The target is a winged helix-turn-helix domain-containing protein from Enterobacter cloacae: MQYLLDGIVHYNDESRILTDNKREVELSLATSRLLNALIDANNSQVSRTELLEKVWEEHGLVASDNNLNRNISLLRKALLEFSLEDKIETIPKQGFVLHCQCTRVSTTRNSAYEKFKKICSSHR

The starting binder is an antibody Fv: VH: EVKLEESGGGLVQPGGSMKLSCAASGFTFSKFWMDWVRQSPEKGLEWVAEIESKHHNYAIHYAESVKGRFTVSRDDSKSSVYLQMNSLRAEDTGIYYCSGYRLHYWGQGTLVTVSA VL: QVVLTQSPGIMSASPGEKVTITCSASSSVRYVYWFQQKPGTSPKLWIYSTSVLASGVPARFRGSGSGTSYSLTISRMEAEDAATYYCQQSYRYPVTFGGGTKLEIK

Predicted structure:
């Protein structure tokens, strides 16, 4: 998936790269999963519990509040390179909100191949 | 509403100097790099200079054709970017635009004519 | 420096025709931007990062390409689409623009 964040920054969730066509920042796997969960919530709050599940527990990893706080800080640092750090709001003791117009965009991949993949998965 | 307004253009002799200004409003000016782009019938659109935000240490880049002659600067307290042009040549003639927010917004342009 | 070569330099299209404008880069770039300019006005960002339409751009516009070969397509020409279109890259300094394509309505 590719996303355009606030009309400024491309995010590719497969490569885990944020770019504005001038600079690039690569996210760690955990930080990328965190960003994905916030994007999927579409400007709605995501609880700390849900983030712990989506980023770590669903992948067989041990979750902790300290790791969540660290990854929020790392995500803010990455977004700071594009002046988007203020888009993540902390709701104390509850969760986080990404305040972003996040538009899903067409990929640079061959769209015929992506269409073929969808047909193949629908035969399951 | 985002607004960019260039000023300071006019007629100047070869070898002369001129300073362009661009006042910005409607976005958080200090967070974004700013560009100068010029346009002429002969060369079309030509990027001139860029100055980064404070976060990127106000880093500056110039087109090779203007290095050593042009100086870009900014004043975040006035939401303004400037272009000091020295040792002007006929080929510097054109409409000068300031552009911001990753080239999303352009001013109306100011005409610079370098002619004897 | 990356040279962007646009083709054609000038073209005319009747209402409803499909229009394709190309932008060829002298070395690989990751993305191009497209700008629309009408006489007496400044350029407008039209297509971001190869394929993303700017706000208010009609859905009949499409951008595509990769590497050194990029295109802007209008599925059905409208009179309001008459303008000059420029491609641009910022992947490598200096930032460069294509020479422009003047699109006229027949």

Binder residues are marked HC (heavy chain) or LC (light chain) and numbered sequentially along each chain; unmarked residues belong to the target. The site centers on a loop running from Asp20 to Arg23. It also takes in a patch formed by Leu4, Gly7, Ile8 and His10, and a largely helical stretch from Leu80 to Asp86.

All structures and effects described here are computed, and none has been confirmed by experiment. Each step is compared with the baseline, the best design up to that point.

LC Ser90, in CDR-L3, only grazes Asn21 and Lys22. What does LC p.Ser90Arg do?

Result: A predicted loss, so the baseline stands. The variant has no reliable pose from which to read contacts, but a long, positive side chain may be hard to accommodate near Lys22.

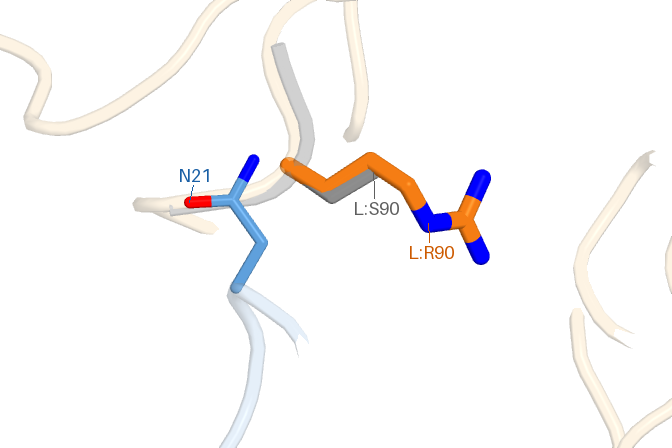
LC p.Ser90Arg near target Asn21, with the variant laid onto the earlier design's pose (old side chain gray, new one orange, target residues blue). Throughout, dashed lines are the polar contacts of just the one model drawn; the text follows the consensus of the predictions, so the two can differ.

HC Phe32 rests against Ile8 and Ser83, HC Glu50 forms a salt bridge with Lys22, and LC Ser51 brushes Ser106. How do HC p.Phe32Trp, HC p.Glu50Asp and LC p.Ser51Ile fare together?

Result: They are predicted to diminish binding sharply and are dropped. The binder cannot be placed with confidence. The shorter aspartate may fall short of Lys22, or either larger side chain may crowd the interface.

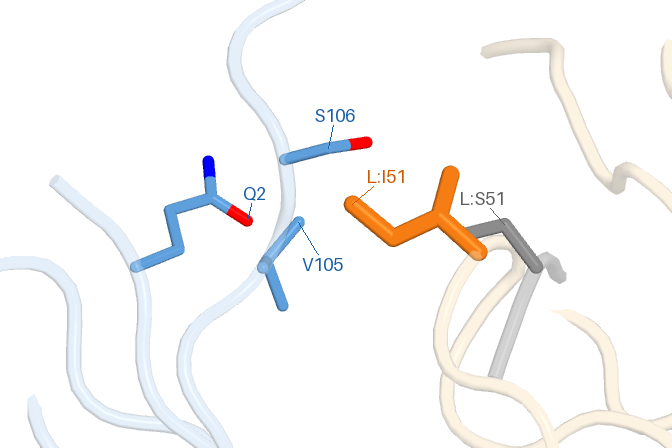
LC p.Ser51Ile with target Gln2, Val105 and Ser106.

HC Glu50 pairs with Lys22, while in CDR-L1, LC Arg30 pairs with Glu24 and LC Tyr31 lies against Asn21. What follows from HC p.Glu50Leu, LC p.Arg30Trp and LC p.Tyr31Arg?

Result: The set is expected to hurt badly, and the baseline is unchanged. Again no dependable pose emerges. Leucine cannot balance the charge of Lys22, a plausible cost, though the other substitutions may share the blame.

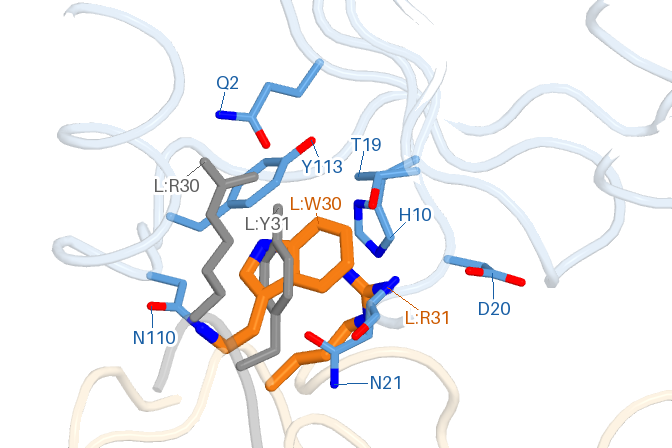
LC p.Arg30Trp and LC p.Tyr31Arg with target residues including His10, Thr19, Asp20 and Asn21.

HC Arg102, in CDR-H3, packs against Ile8 and Asp20, forms a salt bridge with Asp20 and sits close to Arg23. What is the effect of HC p.Arg102Tyr?

Result: A predicted gain, and the variant becomes the baseline. Tyrosine keeps the packing on Ile8 and Asp20. Elsewhere, LC Tyr31 gains a hydrogen bond to His10 and LC Val52 reaches Thr103. Relief of the repulsion from Arg23 probably helps outweigh the lost salt bridge.

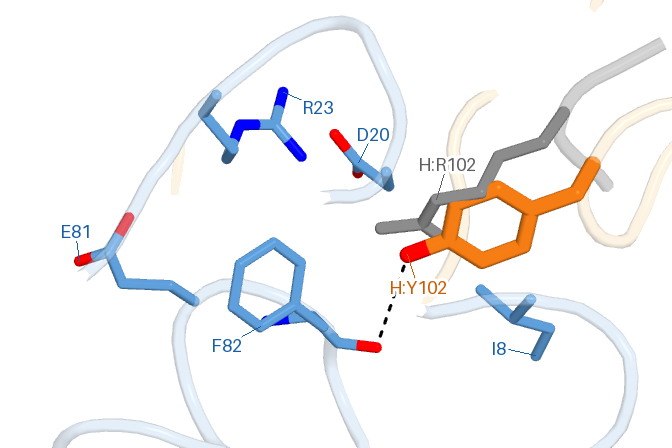
HC p.Arg102Tyr with target Ile8, Asp20, Arg23, Glu81 and Phe82.

In CDR-H2, HC Ser53 makes no steady contact, and HC His55 lies on Leu80 and Glu81, hydrogen-bonding to the latter. LC Tyr91, in CDR-L3, leans on Asn21. What happens with HC p.Ser53Arg, HC p.His55Tyr and LC p.Tyr91Asp?

Result: The combination is predicted to boost binding, and all three are carried forward. HC Arg53 hydrogen-bonds to Ser83 and to the backbone of Leu80 and Glu81. HC Tyr55 preserves the histidine's contacts, while LC Asp91 scarcely meets Asn21. HC His56 shifts its hydrogen bond from the backbone of Glu81 to the side chain, and LC Tyr31 lets go of His10. Arginine suits the exposed carbonyls at a helix end, making it an attractive explanation, but its contribution is not isolated.

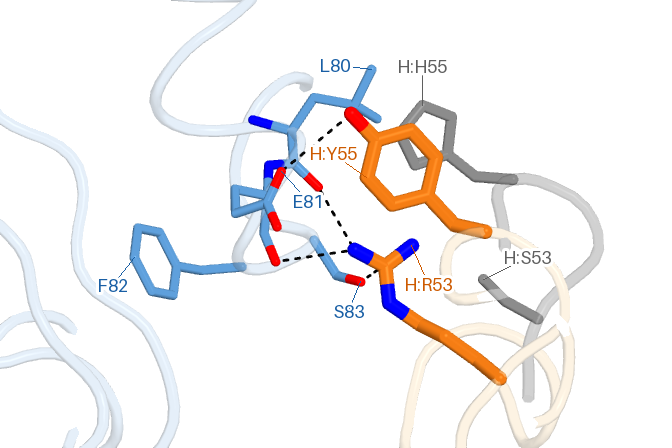
HC p.His55Tyr and HC p.Ser53Arg with target Leu80, Glu81, Phe82 and Ser83.

HC Trp33, in CDR-H1, packs against Lys22 in the current baseline. What does HC p.Trp33Phe bring?

Result: A large predicted gain, which sets a new baseline. Phenylalanine touches the same lysine, so the contacts do not explain the difference. Perhaps the smaller ring fits more easily while still offering a flat face to the lysine's hydrocarbon stem.

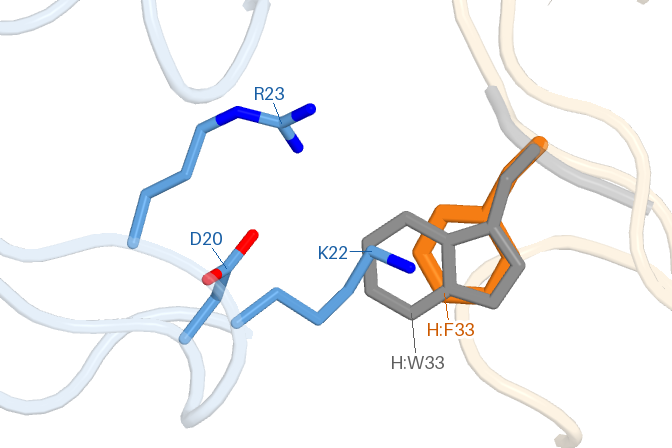
HC p.Trp33Phe with target Asp20, Lys22 and Arg23.

LC Arg30 packs on Asn21, hydrogen-bonds to its backbone and forms a salt bridge with Glu24. How does LC p.Arg30Asn compare?

Result: It is predicted to be harmless but no better, and is not adopted here. Asparagine only skims Asn21 and Arg109. The salt bridge seems dispensable, as exposed ion pairs often are.

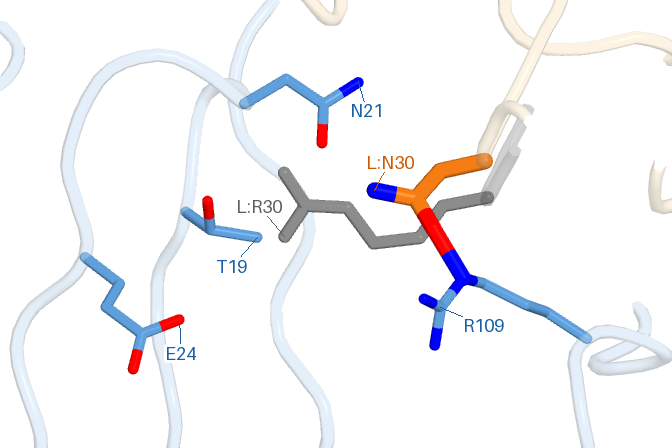
LC p.Arg30Asn with target Thr19, Asn21, Glu24 and Arg109.

HC Tyr102 covers Ile8 and Asp20 and now hydrogen-bonds to Asp20. LC Tyr48, in the framework, rests on Leu4 and Gly7. LC Tyr33 grazes His10 and Asn21, and LC Asp91 grazes Asn21. What comes of HC p.Tyr102Leu, LC p.Tyr33Thr, LC p.Tyr48Gly and LC p.Asp91Gln?

Result: These are predicted to be very harmful and are discarded. HC Leu102 packs but cannot hydrogen-bond to Asp20, and LC Gly48 leaves Leu4 and Gly7 uncovered. The pose shifts, costing the heavy chain contacts with Asp6, Ser83 and Glu85. New light-chain contacts, including a hydrogen bond from LC Thr33 to Asn21, do not compensate. Removing so much aromatic surface at once probably unseats the binder.

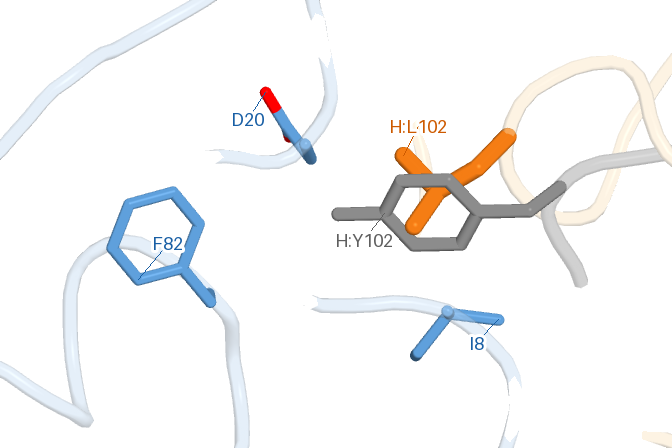
HC p.Tyr102Leu with target Ile8, Asp20 and Phe82.

HC Phe33 lies against Lys22, LC Tyr31 against His10 and Asn21, and LC Tyr48 against Leu4 and Gly7. How do HC p.Phe33Leu, LC p.Tyr31Pro and LC p.Tyr48Ile perform?

Result: A large predicted loss leaves the baseline in place. HC Leu33 and LC Ile48 keep the same partners, but LC Pro31 no longer reaches His10. The bond from HC Tyr101 to the Asp6 backbone and the salt bridge from LC Arg30 to Glu24 also disappear. Smaller aliphatic groups may cover these surfaces less well, and proline may distort CDR-L1.

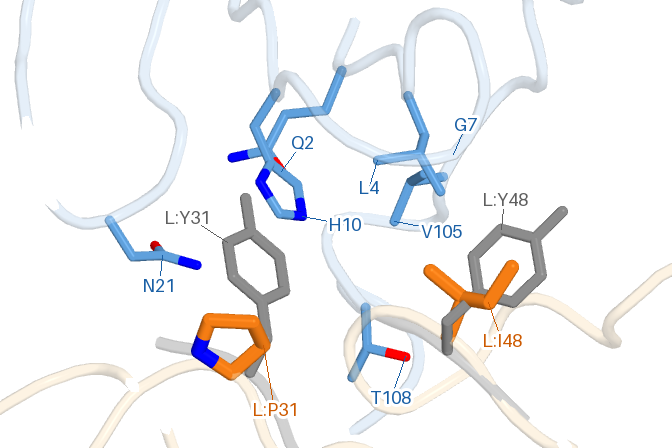
LC p.Tyr31Pro and LC p.Tyr48Ile with target residues including Leu4, Gly7, His10 and Asn21.

HC Phe32 touches Ser83 and HC Phe33 touches Lys22, while HC Tyr101 packs on Ile8 and hydrogen-bonds to the Asp6 backbone. What do HC p.Phe32Asn, HC p.Phe33Tyr and HC p.Tyr101Leu do together?

Result: Binding is predicted to diminish greatly, so none is kept. HC Asn32 makes no lasting contact, and HC Leu101 retains Ile8 but loses the bond to Asp6. HC Tyr33 adds a hydrogen bond to Arg23, and HC Tyr102 now meets Lys22. The losses seem to outweigh these additions, though the new hydroxyl could itself be a poor fit.

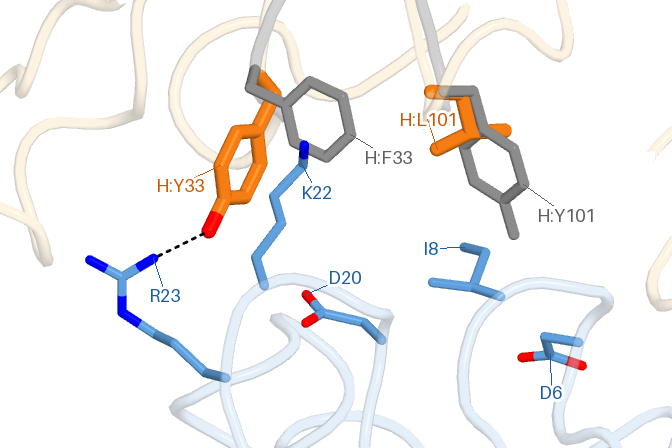
HC p.Phe33Tyr and HC p.Tyr101Leu with target Asp6, Ile8, Asp20, Lys22 and Arg23.

LC Ser90 makes only light contact with Asn21. What is the effect of LC p.Ser90Thr?

Result: No clear change is predicted, and the baseline holds. Threonine hydrogen-bonds to Asn21 without evident benefit. Given the earlier arginine, this position seems to prefer a small, neutral side chain.

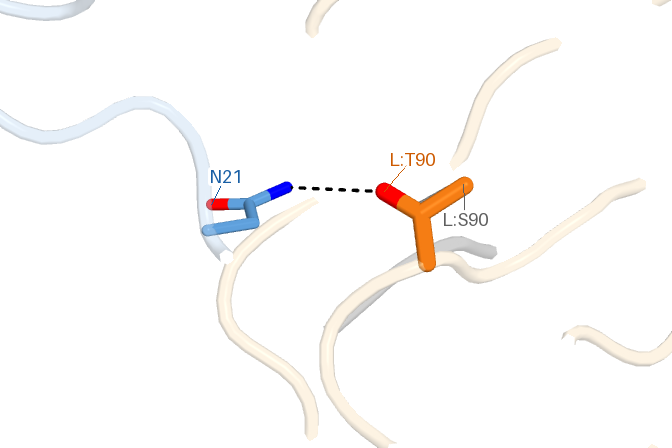
LC p.Ser90Thr with target Asn21.

HC Phe33 packs on Lys22, HC His56 lies on Arg23 and hydrogen-bonds to it and to Glu81, and LC Asp91 brushes Asn21. What follows from HC p.Phe33Tyr, HC p.His56Gln and LC p.Asp91Arg?

Result: The trio is expected to hurt severely and is set aside. HC Tyr33 still meets Lys22, and LC Arg91 packs on Asn21. HC Gln56 stays against Arg23 but loses the histidine's hydrogen bonds. That broken link, the added positive charge near a basic loop, or the tyrosine could each contribute.

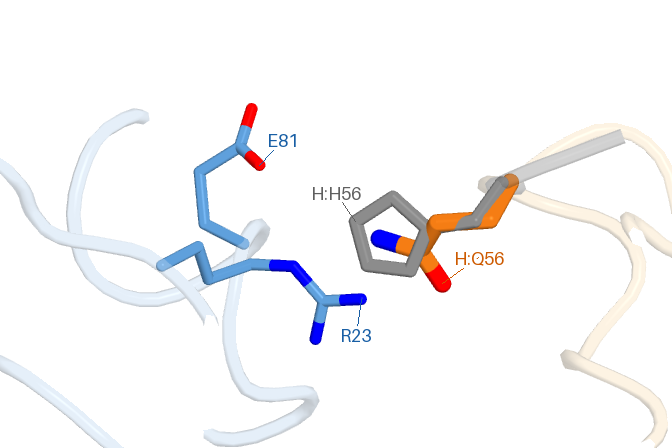
HC p.His56Gln with target Arg23 and Glu81.

HC Phe33 has Lys22 as its packing partner. How does HC p.Phe33Leu fare on its own?

Result: It is predicted to be harmful, and phenylalanine stays. Leucine still touches Lys22, while the HC His56 hydrogen bond moves from the Glu81 side chain to its backbone. With phenylalanine ahead of both tryptophan and leucine, the position appears to want a flat ring of modest size.

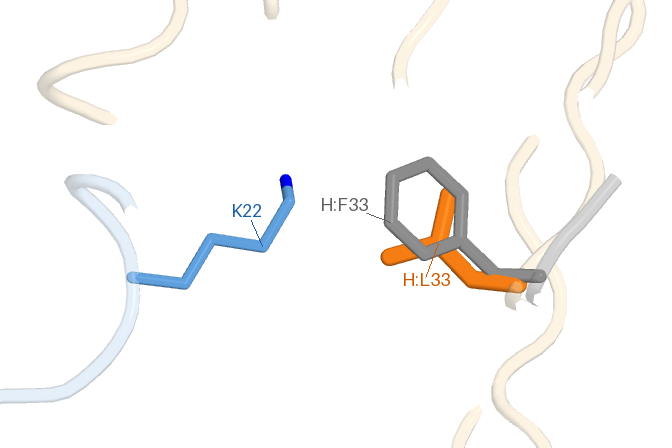
HC p.Phe33Leu with target Lys22.

HC Glu52, in CDR-H2, forms salt bridges with Lys22 and Arg23. What does HC p.Glu52Trp do?

Result: A predicted loss, so the glutamate remains. Tryptophan packs on both residues but cannot offset their charge. Its bulk may also disturb the neighbors: HC Arg53 loses its bond to the Glu81 backbone, and HC Lys31 no longer packs on Ser83.

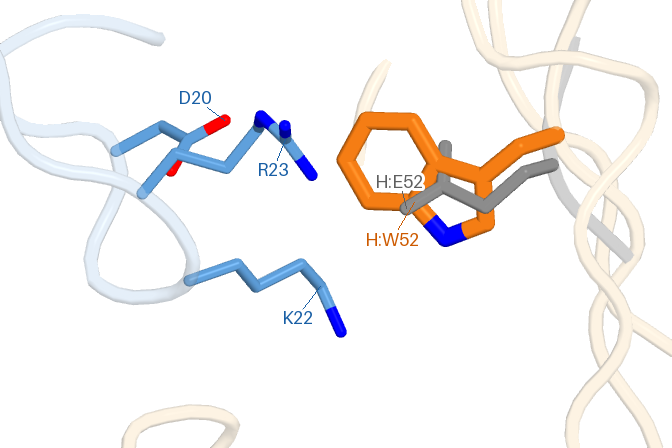
HC p.Glu52Trp with target Asp20, Lys22 and Arg23.

LC Val29 and LC Val95 have no steady target contact, LC Arg30 engages Asn21 and Glu24, and LC Ser90 grazes Asn21. What happens with LC p.Val29Leu, LC p.Arg30Asn, LC p.Ser90Thr and LC p.Val95Tyr?

Result: The set is predicted to be helpful and becomes the baseline. LC Asn30 packs on Asn21 and hydrogen-bonds to it. LC Thr90 just reaches Asn21, LC Tyr95 just reaches Lys22, and LC Leu29 stays off the target, while LC Val52 loses Leu4. Since the asparagine and threonine were each neutral alone, the benefit may come from the other two or from the combination, perhaps through better support of the loops.

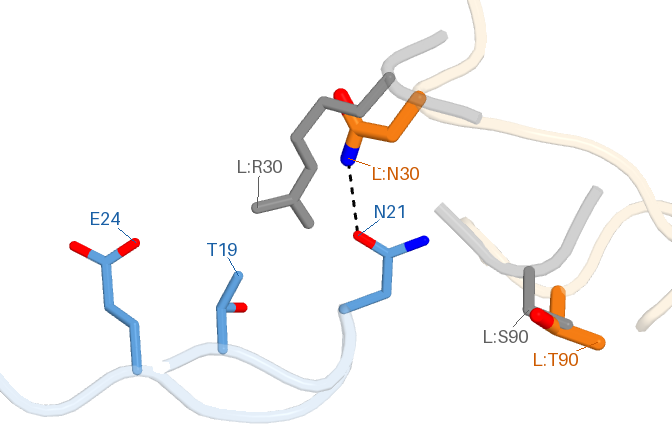
LC p.Arg30Asn and LC p.Ser90Thr with target Thr19, Asn21 and Glu24.

LC Asn30 lies against Asn21 and hydrogen-bonds to it. How does LC p.Asn30Leu compare?

Result: Predicted binding is about the same, and asparagine is retained. Leucine keeps the packing without the hydrogen bond, which suggests that this position asks little of its side chain.

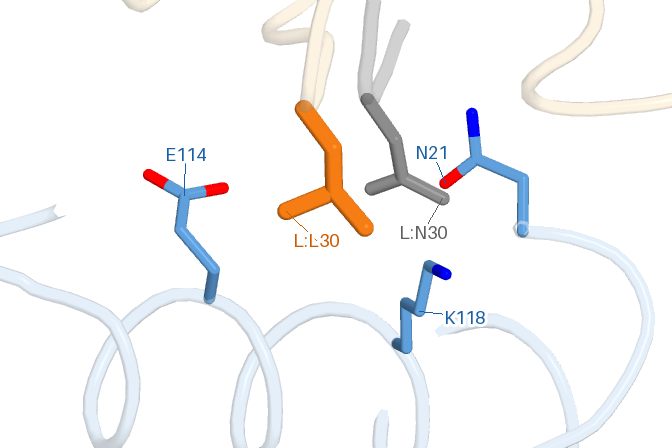
LC p.Asn30Leu with target Asn21, Glu114 and Lys118.

The best design overall has a confidently modelled interface and a large predicted gain over the start. It carries HC p.Trp33Phe, p.Ser53Arg, p.His55Tyr and p.Arg102Tyr, together with LC p.Val29Leu, p.Arg30Asn, p.Ser90Thr, p.Tyr91Asp and p.Val95Tyr.

Its sequence is: VH: EVKLEESGGGLVQPGGSMKLSCAASGFTFSKFFMDWVRQSPEKGLEWVAEIERKYHNYAIHYAESVKGRFTVSRDDSKSSVYLQMNSLRAEDTGIYYCSGYYLHYWGQGTLVTVSA VL: QVVLTQSPGIMSASPGEKVTITCSASSSLNYVYWFQQKPGTSPKLWIYSTSVLASGVPARFRGSGSGTSYSLTISRMEAEDAATYYCQQTDRYPYTFGGGTKLEIK

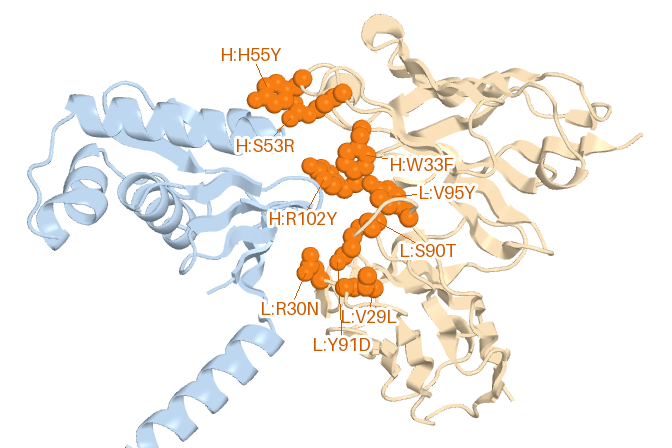
The whole final complex, with the target pale blue, the binder pale orange and the side chains that differ from the start as orange spheres.

The predictions favor a binder that meets Lys22 and Arg23 with acidic side chains and a compact aromatic ring. The clearest evidence is for phenylalanine at HC 33, glutamate at HC 52 and tyrosine in place of arginine at HC 102, over Ile8 and Asp20.

Other preferences rest on grouped substitutions and are less certain. They include glutamate at HC 50 for Lys22, histidine at HC 56 to link Arg23 with Glu81, and arginine at HC 53 with tyrosine at HC 55 along Leu80 to Ser83. Aromatic residues also appear worth keeping at HC 32, HC 101, LC 31 and LC 48. Around Asn21 there is more freedom: LC 30 accepts arginine, asparagine or leucine, and LC 90 accepts serine or threonine.

The predictions argue against placing positive charge close to the basic loop, trading its salt bridges for bulk, or stripping several aromatic side chains from the interface at once.